Q: The target is 2-amino-5-formylamino-6-ribosylaminopyrimidin-4(3H)-one 5'-monophosphate deformylase from Methanosphaera stadtmanae.

Target sequence: MSSNNIKLKYDSGNILSKDVHSIGIIALGSHRENHGAALPIDTDSKIAANVALNVATKTGATFLGIFYGATEYDYIKHGHHLKKDDLVNKQIIPQLINIKKQLNIKSVIIVNGHGGNNLIIEDIDKISKKTELKIIFNNSIIESEGPHACTGELSMGAVLGITDMTSLKEHENFIKHPEVGMVGLKEARDNEPIINKEALTIEKEGFEVNMILGQDMLENAQKEIINEVKKLL

Starting nanobody, numbered sequentially along the chain: QLQLVETGGGLVKPGGSLRLSCVVSGFDLGFYYMAWVRQAPGKELEWVSSIFSARGRIYYEDSVKGRFTISTDNAKNTLYLQMSSLKPEDTAVYYCARVIFYGFLSTYWGQGTQVTVSS

Here is the predicted structure of the unmutated complex.
Amino acid sequence: MSSNNIKLKYDSGNILSKDVHSIGIIALGSHRENHGAALPIDTDSKIAANVALNVATKTGATFLGIFYGATEYDYIKHGHHLKKDDLVNKQIIPQLINIKKQLNIKSVIIVNGHGGNNLIIEDIDKISKKTELKIIFNNSIIESEGPHACTGELSMGAVLGITDMTSLKEHENFIKHPEVGMVGLKEARDNEPIINKEALTIEKEGFEVNMILGQDMLENAQKEIINEVKKLL
Amino acid sequence: QLQLVETGGGLVKPGGSLRLSCVVSGFDLGFYYMAWVRQAPGKELEWVSSIFSARGRIYYEDSVKGRFTISTDNAKNTLYLQMSSLKPEDTAVYYCARVIFYGFLSTYWGQGTQVTVSS
Repeated sequence: MSSNNIKLKYDSGNILSKDVHSIGIIALGSHRENHGAALPIDTDSKIAANVALNVATKTGATFLGIFYGATEYDYIKHGHHLKKDDLVNKQIIPQLINIKKQLNIKSVIIVNGHGGNNLIIEDIDKISKKTELKIIFNNSIIESEGPHACTGELSMGAVLGITDMTSLKEHENFIKHPEVGMVGLKEARDNEPIINKEALTIEKEGFEVNMILGQDMLENAQKEIINEVKKLL
Repeated sequence: QLQLVETGGGLVKPGGSLRLSCVVSGFDLGFYYMAWVRQAPGKELEWVSSIFSARGRIYYEDSVKGRFTISTDNAKNTLYLQMSSLKPEDTAVYYCARVIFYGFLSTYWGQGTQVTVSS
């Protein structure tokens, strides 16, 4: 529709203030990444979107949805990923420019659900300058979840209803599902000492589903991002 | 707001000991991967040790295993690195960080504390 004559009411509903609508919340995950037998291929996106939507609901900040691309370290291979520069220049920057123009957004919190996206930390200042937005890149989810498709994601997934509890025995088949704990990802294990050490532990001890841990991880991420919204007001 | 403040560095003779502390505010460190990372003069950052205290996971880089001990006091929201049998090659700035699992890049670093091991 063309521009309309409707005067927008920025002070209605459950909002922290009328200015909160100038703060956008958007998830960044991965939509096509193997997560073993018990978690869906778009786990990262579902977790990040859930956290982002809950923050937007509790604060009144504008929920902007999710970016559909993701990036990853070259030595980690278990999904469909873009090169960092393609994610940044061809997806993130153009979408944020359009969002700012259409919605009069002044700042954006990017809720990251995928560890490989951490590569864009070095580009946040460039993104901020090119979009003329204040950008916060939040990593609370990935800094608490631990090894891929293991206890952290299984636990958060169980809270969200996306973990298939009947597939947990098959999930431990590291030959068929080498991405679980990165146990079968030899190049990743050779490249990063911490990846190898965690994979050895997972190989020997396995993983668990812990609903209390999952709830705590989701709530801690929401609390941190809510505080970021308040700081931006 | 999120803050990490390292203390406890200094000059020590080879074979000596130091205890580094990192006081954390703005999040409960027990629910996150926390790490000590160091940078020697002219070298790249090197991961030293990680802890995820809620699940009891502790890992060490091979060259420090048996000499360094990472720990937390969750009530004080403080991360520690007890260093013993120090060697000249342990000379570095030591940083406390909240990290992702398979890459130790972070948006939350302390300013670092200098450890110098020399005669």

A: All structures and binding effects discussed here are computed, not measured.

Q: What happens to the binder with Y32Q in CDR1 plus F101Y and Y102N in CDR3?

A: This variant is expected to reduce affinity sharply. Originally, binder Y32 hydrogen-bonds to target S140, binder F101 rests against target P147, I194 and I195, and binder Y102 hydrogen-bonds to target E72. The variant cannot be placed reliably on the target, and no single mutation can be blamed.

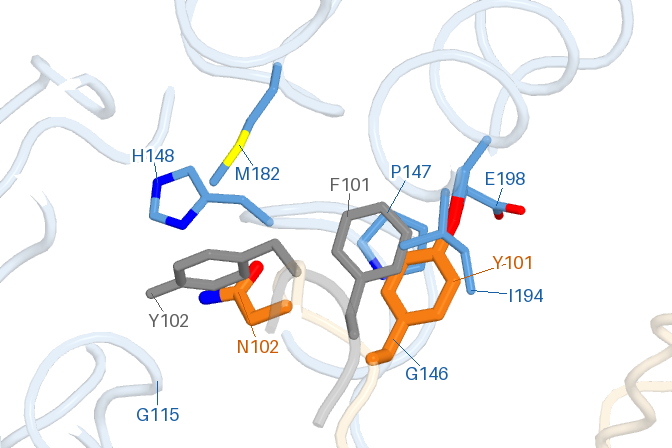
F101Y and Y102N are shown with old side chains gray, new ones orange and target residues, including P147, M182 and I194, blue. In every panel, a dashed line is a polar contact in that particular model; the description keeps to bonds found in a majority of the models.

Q: What about Y102R alone?

A: It is predicted to destabilize the complex severely. Besides bonding to target E72 and the G116 backbone, the tyrosine nestles among target Y73, I76, M182 and I195. Arginine yields no dependable pose, perhaps because its long, charged side chain suits these largely nonpolar surroundings poorly.

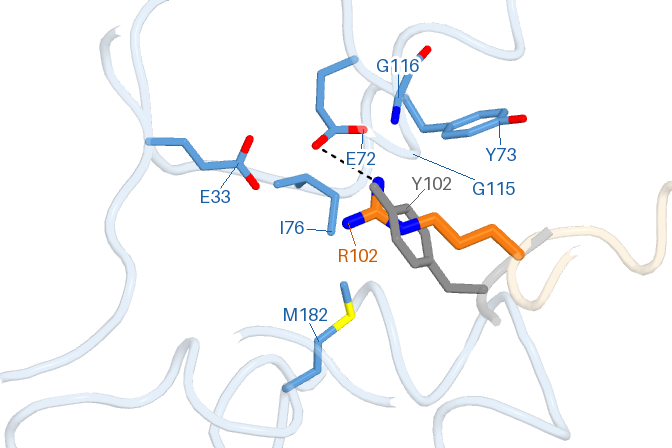
Y102R is shown with target E72, Y73, I76 and M182.

Q: How do F31L and Y33F in CDR1 fare together with F101L?

A: The modelled interaction gets much weaker. Binder F31 originally lies against target D216, and binder Y33 hydrogen-bonds to target E198, using a hydroxyl that phenylalanine lacks. The ring at binder position 101 also goes. With no trustworthy pose and several mutations at once, the cause stays open.

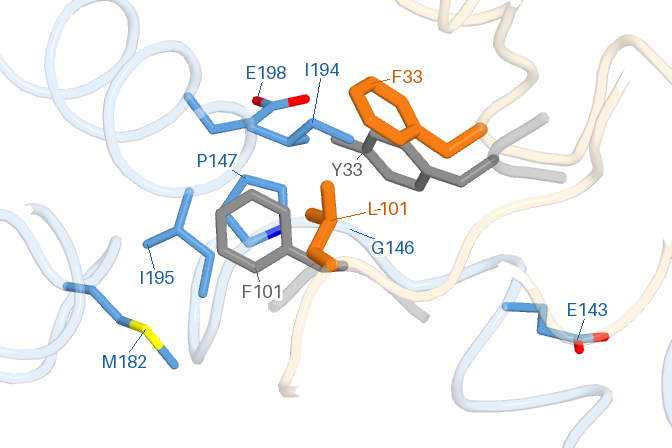
F101L and Y33F are shown with target G146, P147, I194 and E198.

Q: And Y102Q?

A: Predicted affinity is essentially unchanged, so the starting design stays. Glutamine keeps the hydrogen bond to target E72 and contact with target Y73 but gives up the tyrosine's other contacts. This suggests that reaching E72 with a neutral donor matters, although a new bond from binder Y108 to target E224 may also compensate.

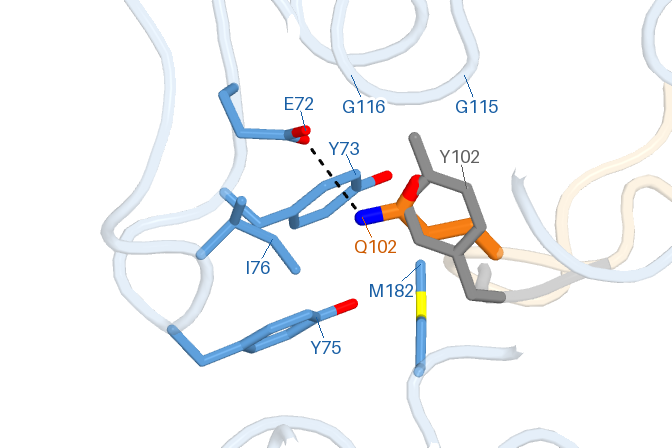
Y102Q is shown with target E72, Y73, I76 and M182.

Q: What does I100V in CDR3 do?

A: It is computed to be favorable and becomes the best design so far. Valine, one carbon smaller, keeps target N118 and I142 as neighbors and loses target G115. Elsewhere, binder Q1 gains a hydrogen bond to target K231 and binder L105 meets target L119, so the benefit may come from a subtle reseating.

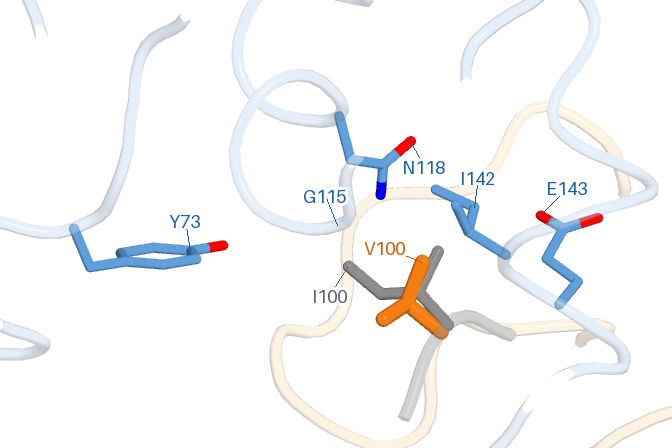
I100V is shown with target G115, N118 and I142.

Q: With V100 carried forward, what about F101I?

A: A large drop in affinity is expected. Isoleucine still touches target G146 and P147 and picks up I194, but loses the ring's contacts with target I195 and E198. Binder V100 also parts from target N118. The shorter, branched side chain seems to fill this space less well in the present loop.

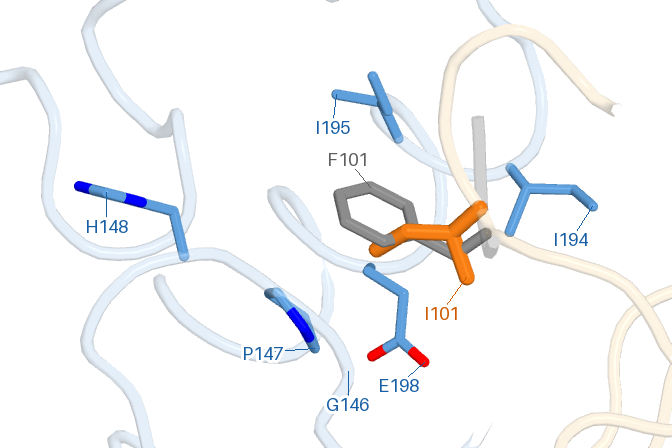
F101I is shown with target G146, P147, I194 and I195.

Q: And F101L?

A: That is computed to be strongly unfavorable. Leucine retains target P147 and E198 but loses G146 and I195, while binder Y32 trades its hydrogen bond to target S140 for bonds to target N220 and E224. The disturbance apparently spreads into CDR1.

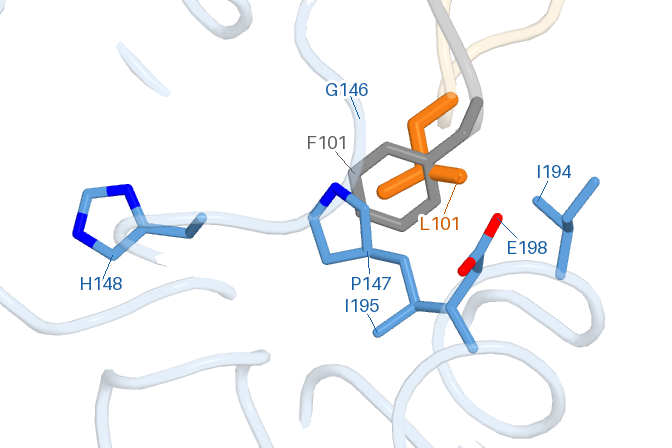
F101L is shown with target G146, P147, I195 and E198.

Q: What if F101I comes with L105Y and S106P, all in CDR3?

A: The combination is predicted to stabilize the complex and is now the best design so far. Binder I101 sits against target I194 and I195, a nonpolar match. Binder Y105 leans on target I121, whereas the leucine touched target L119 and E122 and bonded through its backbone to N118. Binder P106 has no lasting contact, and the serine only grazed the target.

Since F101I alone is computed to be very unfavorable, one or both partners must change its context. Proline might restrict the loop's shape, but no variant separates its effect from the tyrosine's.

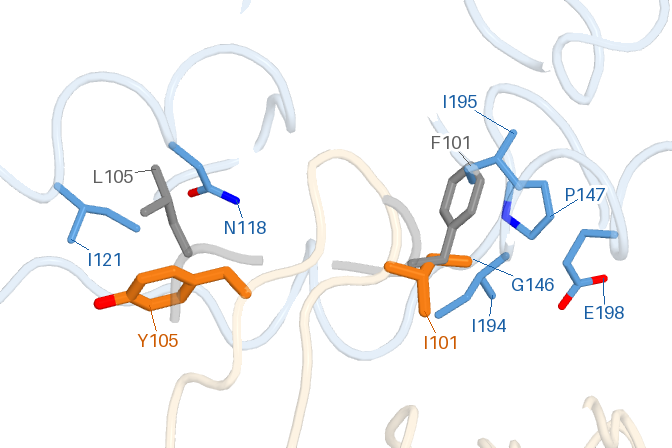
F101I and L105Y are shown with target N118, I121, I194 and I195.

Q: Building on that, what does F52H in CDR2 do?

A: The modelled interaction gets slightly stronger, and the mutation is kept. Like phenylalanine, histidine rests on target S144, but its ring nitrogen allows an added hydrogen bond to that residue's backbone, a plausible source of the small gain. Binder R55 also meets target M217.

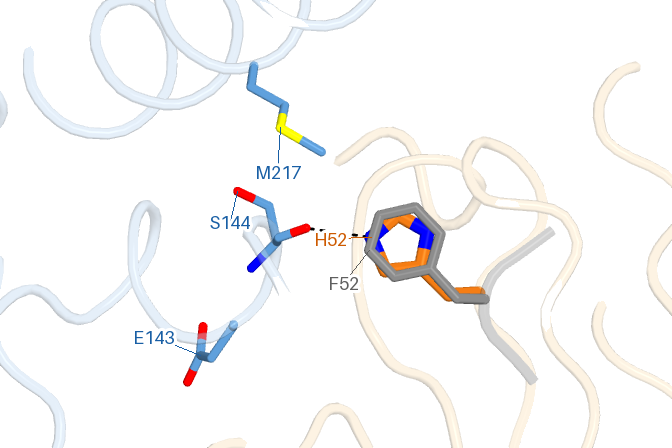
F52H is shown with target E143, S144 and M217.

Q: How about R55Y in the same loop?

A: It is expected to reduce affinity. Arginine forms a salt bridge with target E198. Tyrosine instead bonds to the backbone of target S144, E145, G146 and G152 and lies against L213 and M217. Binder Y59 also loses its hydrogen bond to target E198, so the losses at this glutamate may outweigh the new contacts.

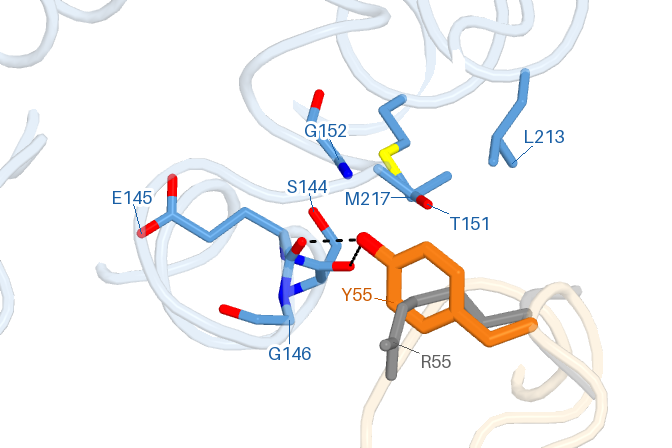
R55Y is shown with target S144, E145, G146, G152 and M217.

Q: What comes of F27K in CDR1, R55N in CDR2 and R98Y in CDR3?

A: Together they are predicted to destabilize the complex greatly, and no reliable pose emerges. Binder F27 only brushes target E224, but binder R55 pairs with target E198, and binder R98 with target E143 and E224. Removing those positive charges from an acidic surface is a plausible cause, though no mutation is isolated.

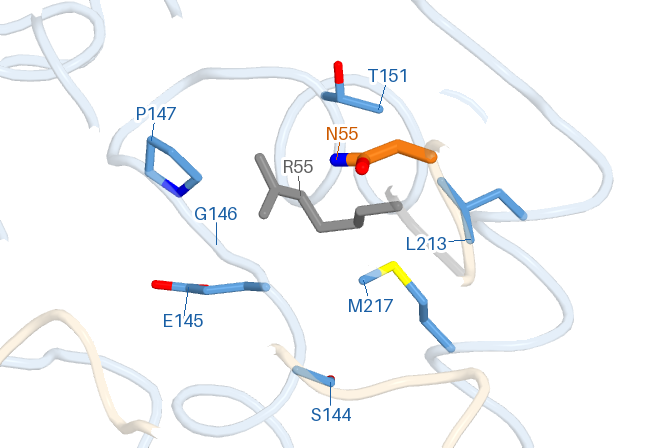
R55N is shown with target S144, E145, L213 and M217.

Q: And F31L by itself?

A: The computed effect is about neutral, and the best design so far keeps F31. Leucine touches target D216 and N220 just as phenylalanine does, so a ring appears unnecessary here. Binder R55 loses contact with target M217 at no evident cost.

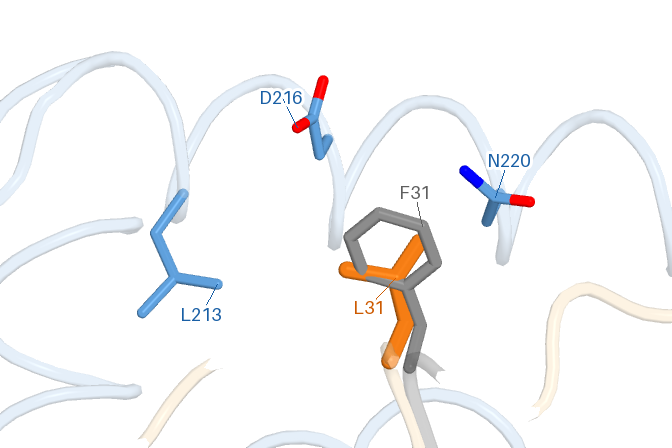
F31L is shown with target L213, D216 and N220.

Q: Suppose F31L is joined by Y33F and Y102P?

A: Affinity is expected to fall steeply, with the binder's placement left uncertain. Phenylalanine cannot make binder Y33's hydrogen bond to target E198, and proline cannot make binder Y102's bond to target E72, besides constraining the backbone. F31L is tolerated alone, which casts suspicion on the other two without distinguishing them.

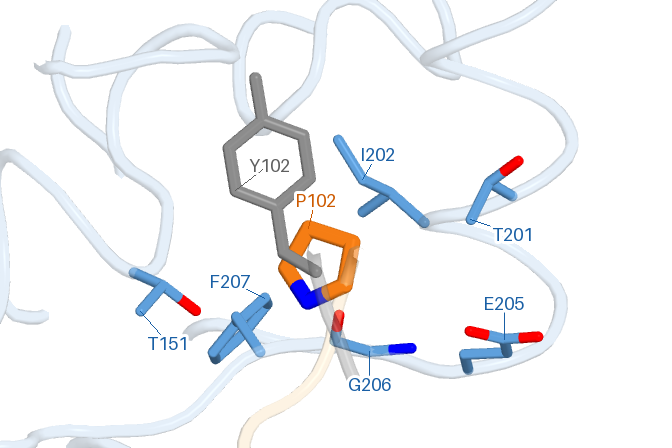
Y102P is shown with the old binder laid onto the new pose, alongside target T201, I202, E205 and F207.

Q: What does H52W give?

A: It is computed to be unfavorable. The larger ring shifts from target S144 to E145, G146 and P147, abandoning histidine's hydrogen bond. Binder R55 loses its salt bridge to target E198 as well, so the extra bulk may unsettle its neighbors.

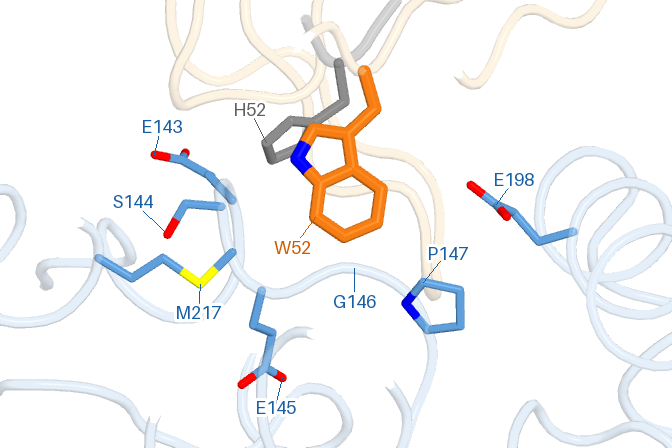
H52W is shown with target S144, E145, G146, P147 and E198.

Q: Back in CDR3, what about I101M?

A: The modelled interaction becomes far weaker. Methionine keeps target I194 but not I195, and binder Y33 and R55 both lose their polar links to target E198. A flexible, unbranched chain may brace this region less well than isoleucine does in the altered loop.

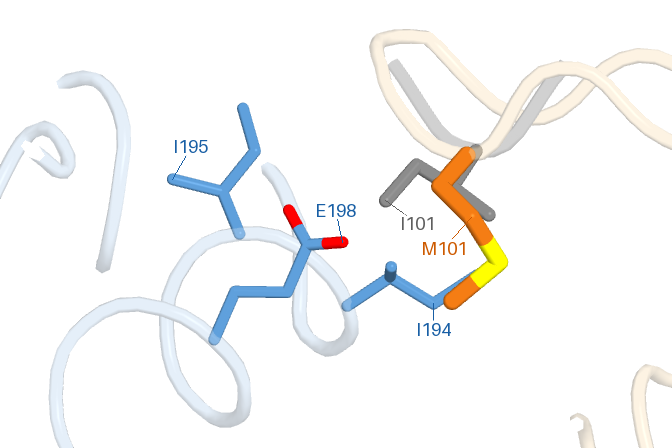
I101M is shown with target I194, I195 and E198.

Q: How does a variant with A54M in CDR2 plus R98E and V100Y fare?

A: It is computed to be highly unfavorable and has no convincing pose. Binder A54 scarcely reaches target L213, while binder V100 fits against target I142 and E143. R98E puts a negative charge where arginine pairs with target E143 and E224. Repulsion and crowding are both possible, but their shares are unknown.

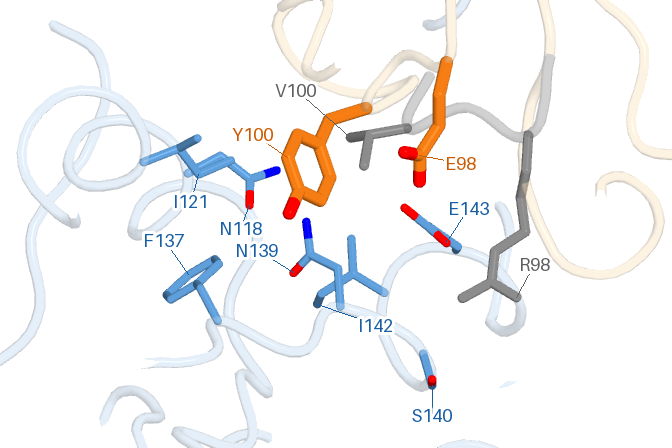
V100Y and R98E are shown with target N118, I121, I142 and E143.

Q: What about F31H, Y59K and Y102F, one in each CDR?

A: A major destabilization of the complex is predicted. Binder H31 keeps target N220 but loses D216. Binder K59 still bonds to target T201, but loses tyrosine's hydrogen bond to target E198 without forming a salt bridge. Binder F102 retains much of the packing but cannot hydrogen-bond to target E72. Any of these losses could contribute.

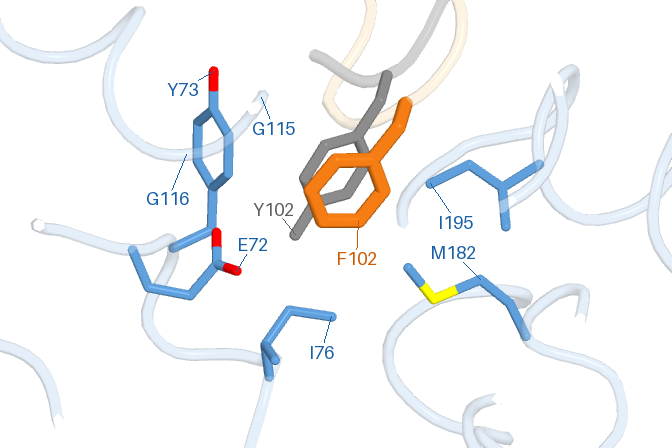
Y102F is shown with target E72, I76, M182 and I195.

Q: And H52N?

A: This mutation is expected to reduce affinity greatly. Asparagine hardly reaches target S144 and lacks histidine's bond to its backbone. Binder R55 swings from target E198 to the backbone of S144 and E145. Polarity alone seems insufficient, and a modestly sized ring may help hold CDR2 in place.

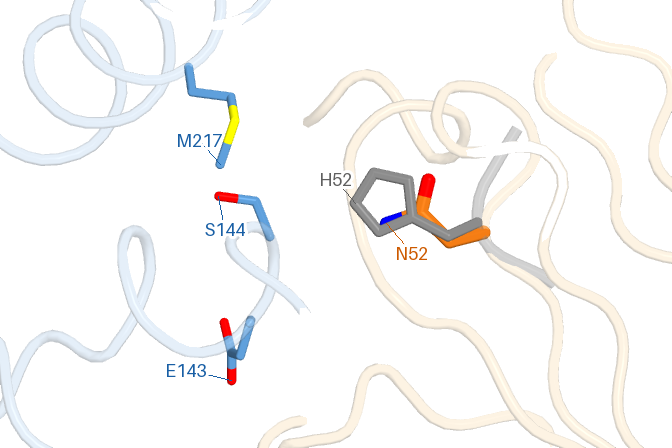
H52N is shown with target E143, S144 and M217.

Q: What does V100Y do alone?

A: The modelled interaction weakens drastically. Tyrosine keeps target I142 but exchanges E143 for G115. Hydrogen bonds from binder Y33 to target E198 and from binder H52 to target S144 disappear, suggesting that the bulky ring shifts the other loops.

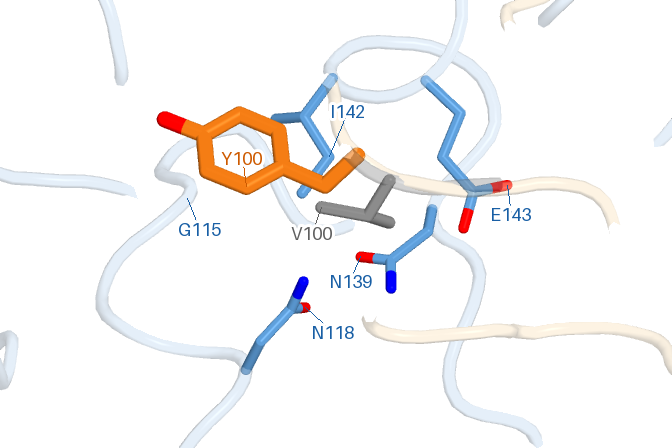
V100Y is shown with target G115, I142 and E143.

Q: Which design is best overall?

A: It carries F52H, I100V, F101I, L105Y and S106P. Its interface is modelled with confidence, and its predicted interaction is far stronger than that of the starting design.

Final sequence: QLQLVETGGGLVKPGGSLRLSCVVSGFDLGFYYMAWVRQAPGKELEWVSSIHSARGRIYYEDSVKGRFTISTDNAKNTLYLQMSSLKPEDTAVYYCARVVIYGFYPTYWGQGTQVTVSS

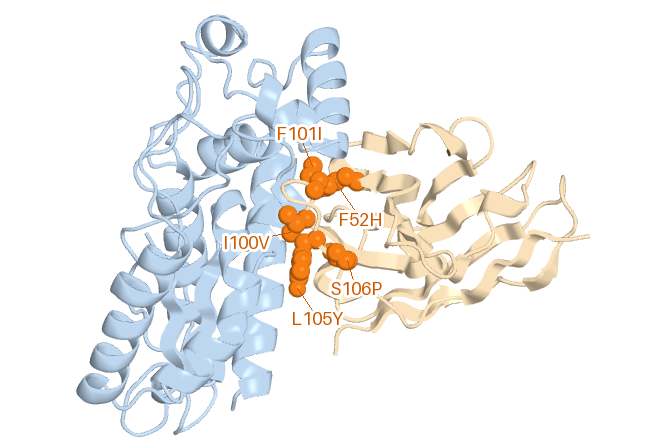
The whole final complex is shown with the target pale blue, the binder pale orange and side chains that differ from the start as orange spheres.

Q: What does this target want from a binder?

A: The predictions favor positive charges and hydrogen-bond donors facing its glutamates. Binder Y33, R55, R57 and Y59 converge on target E198, and binder R98 pairs with target E143 and E224. At binder position 102 they favor a neutral donor that reaches target E72: tyrosine, or glutamine in the starting background.

They also favor close attention to size. In the binder, that means small, branched valine at 100 and a compact ring at 52, preferably histidine bonding to the target S144 backbone. Binder position 101 needs a nonpolar side chain reaching target I195: phenylalanine in the original loop, or isoleucine when accompanied by Y105 and P106. Binder position 31 accepts either phenylalanine or leucine.

The predictions argue against arginine at binder position 102, tyrosine at 100 or 55, tryptophan or asparagine at 52, and lone substitutions at 101. They also caution against trading the polar links to target E198 for extra contacts elsewhere.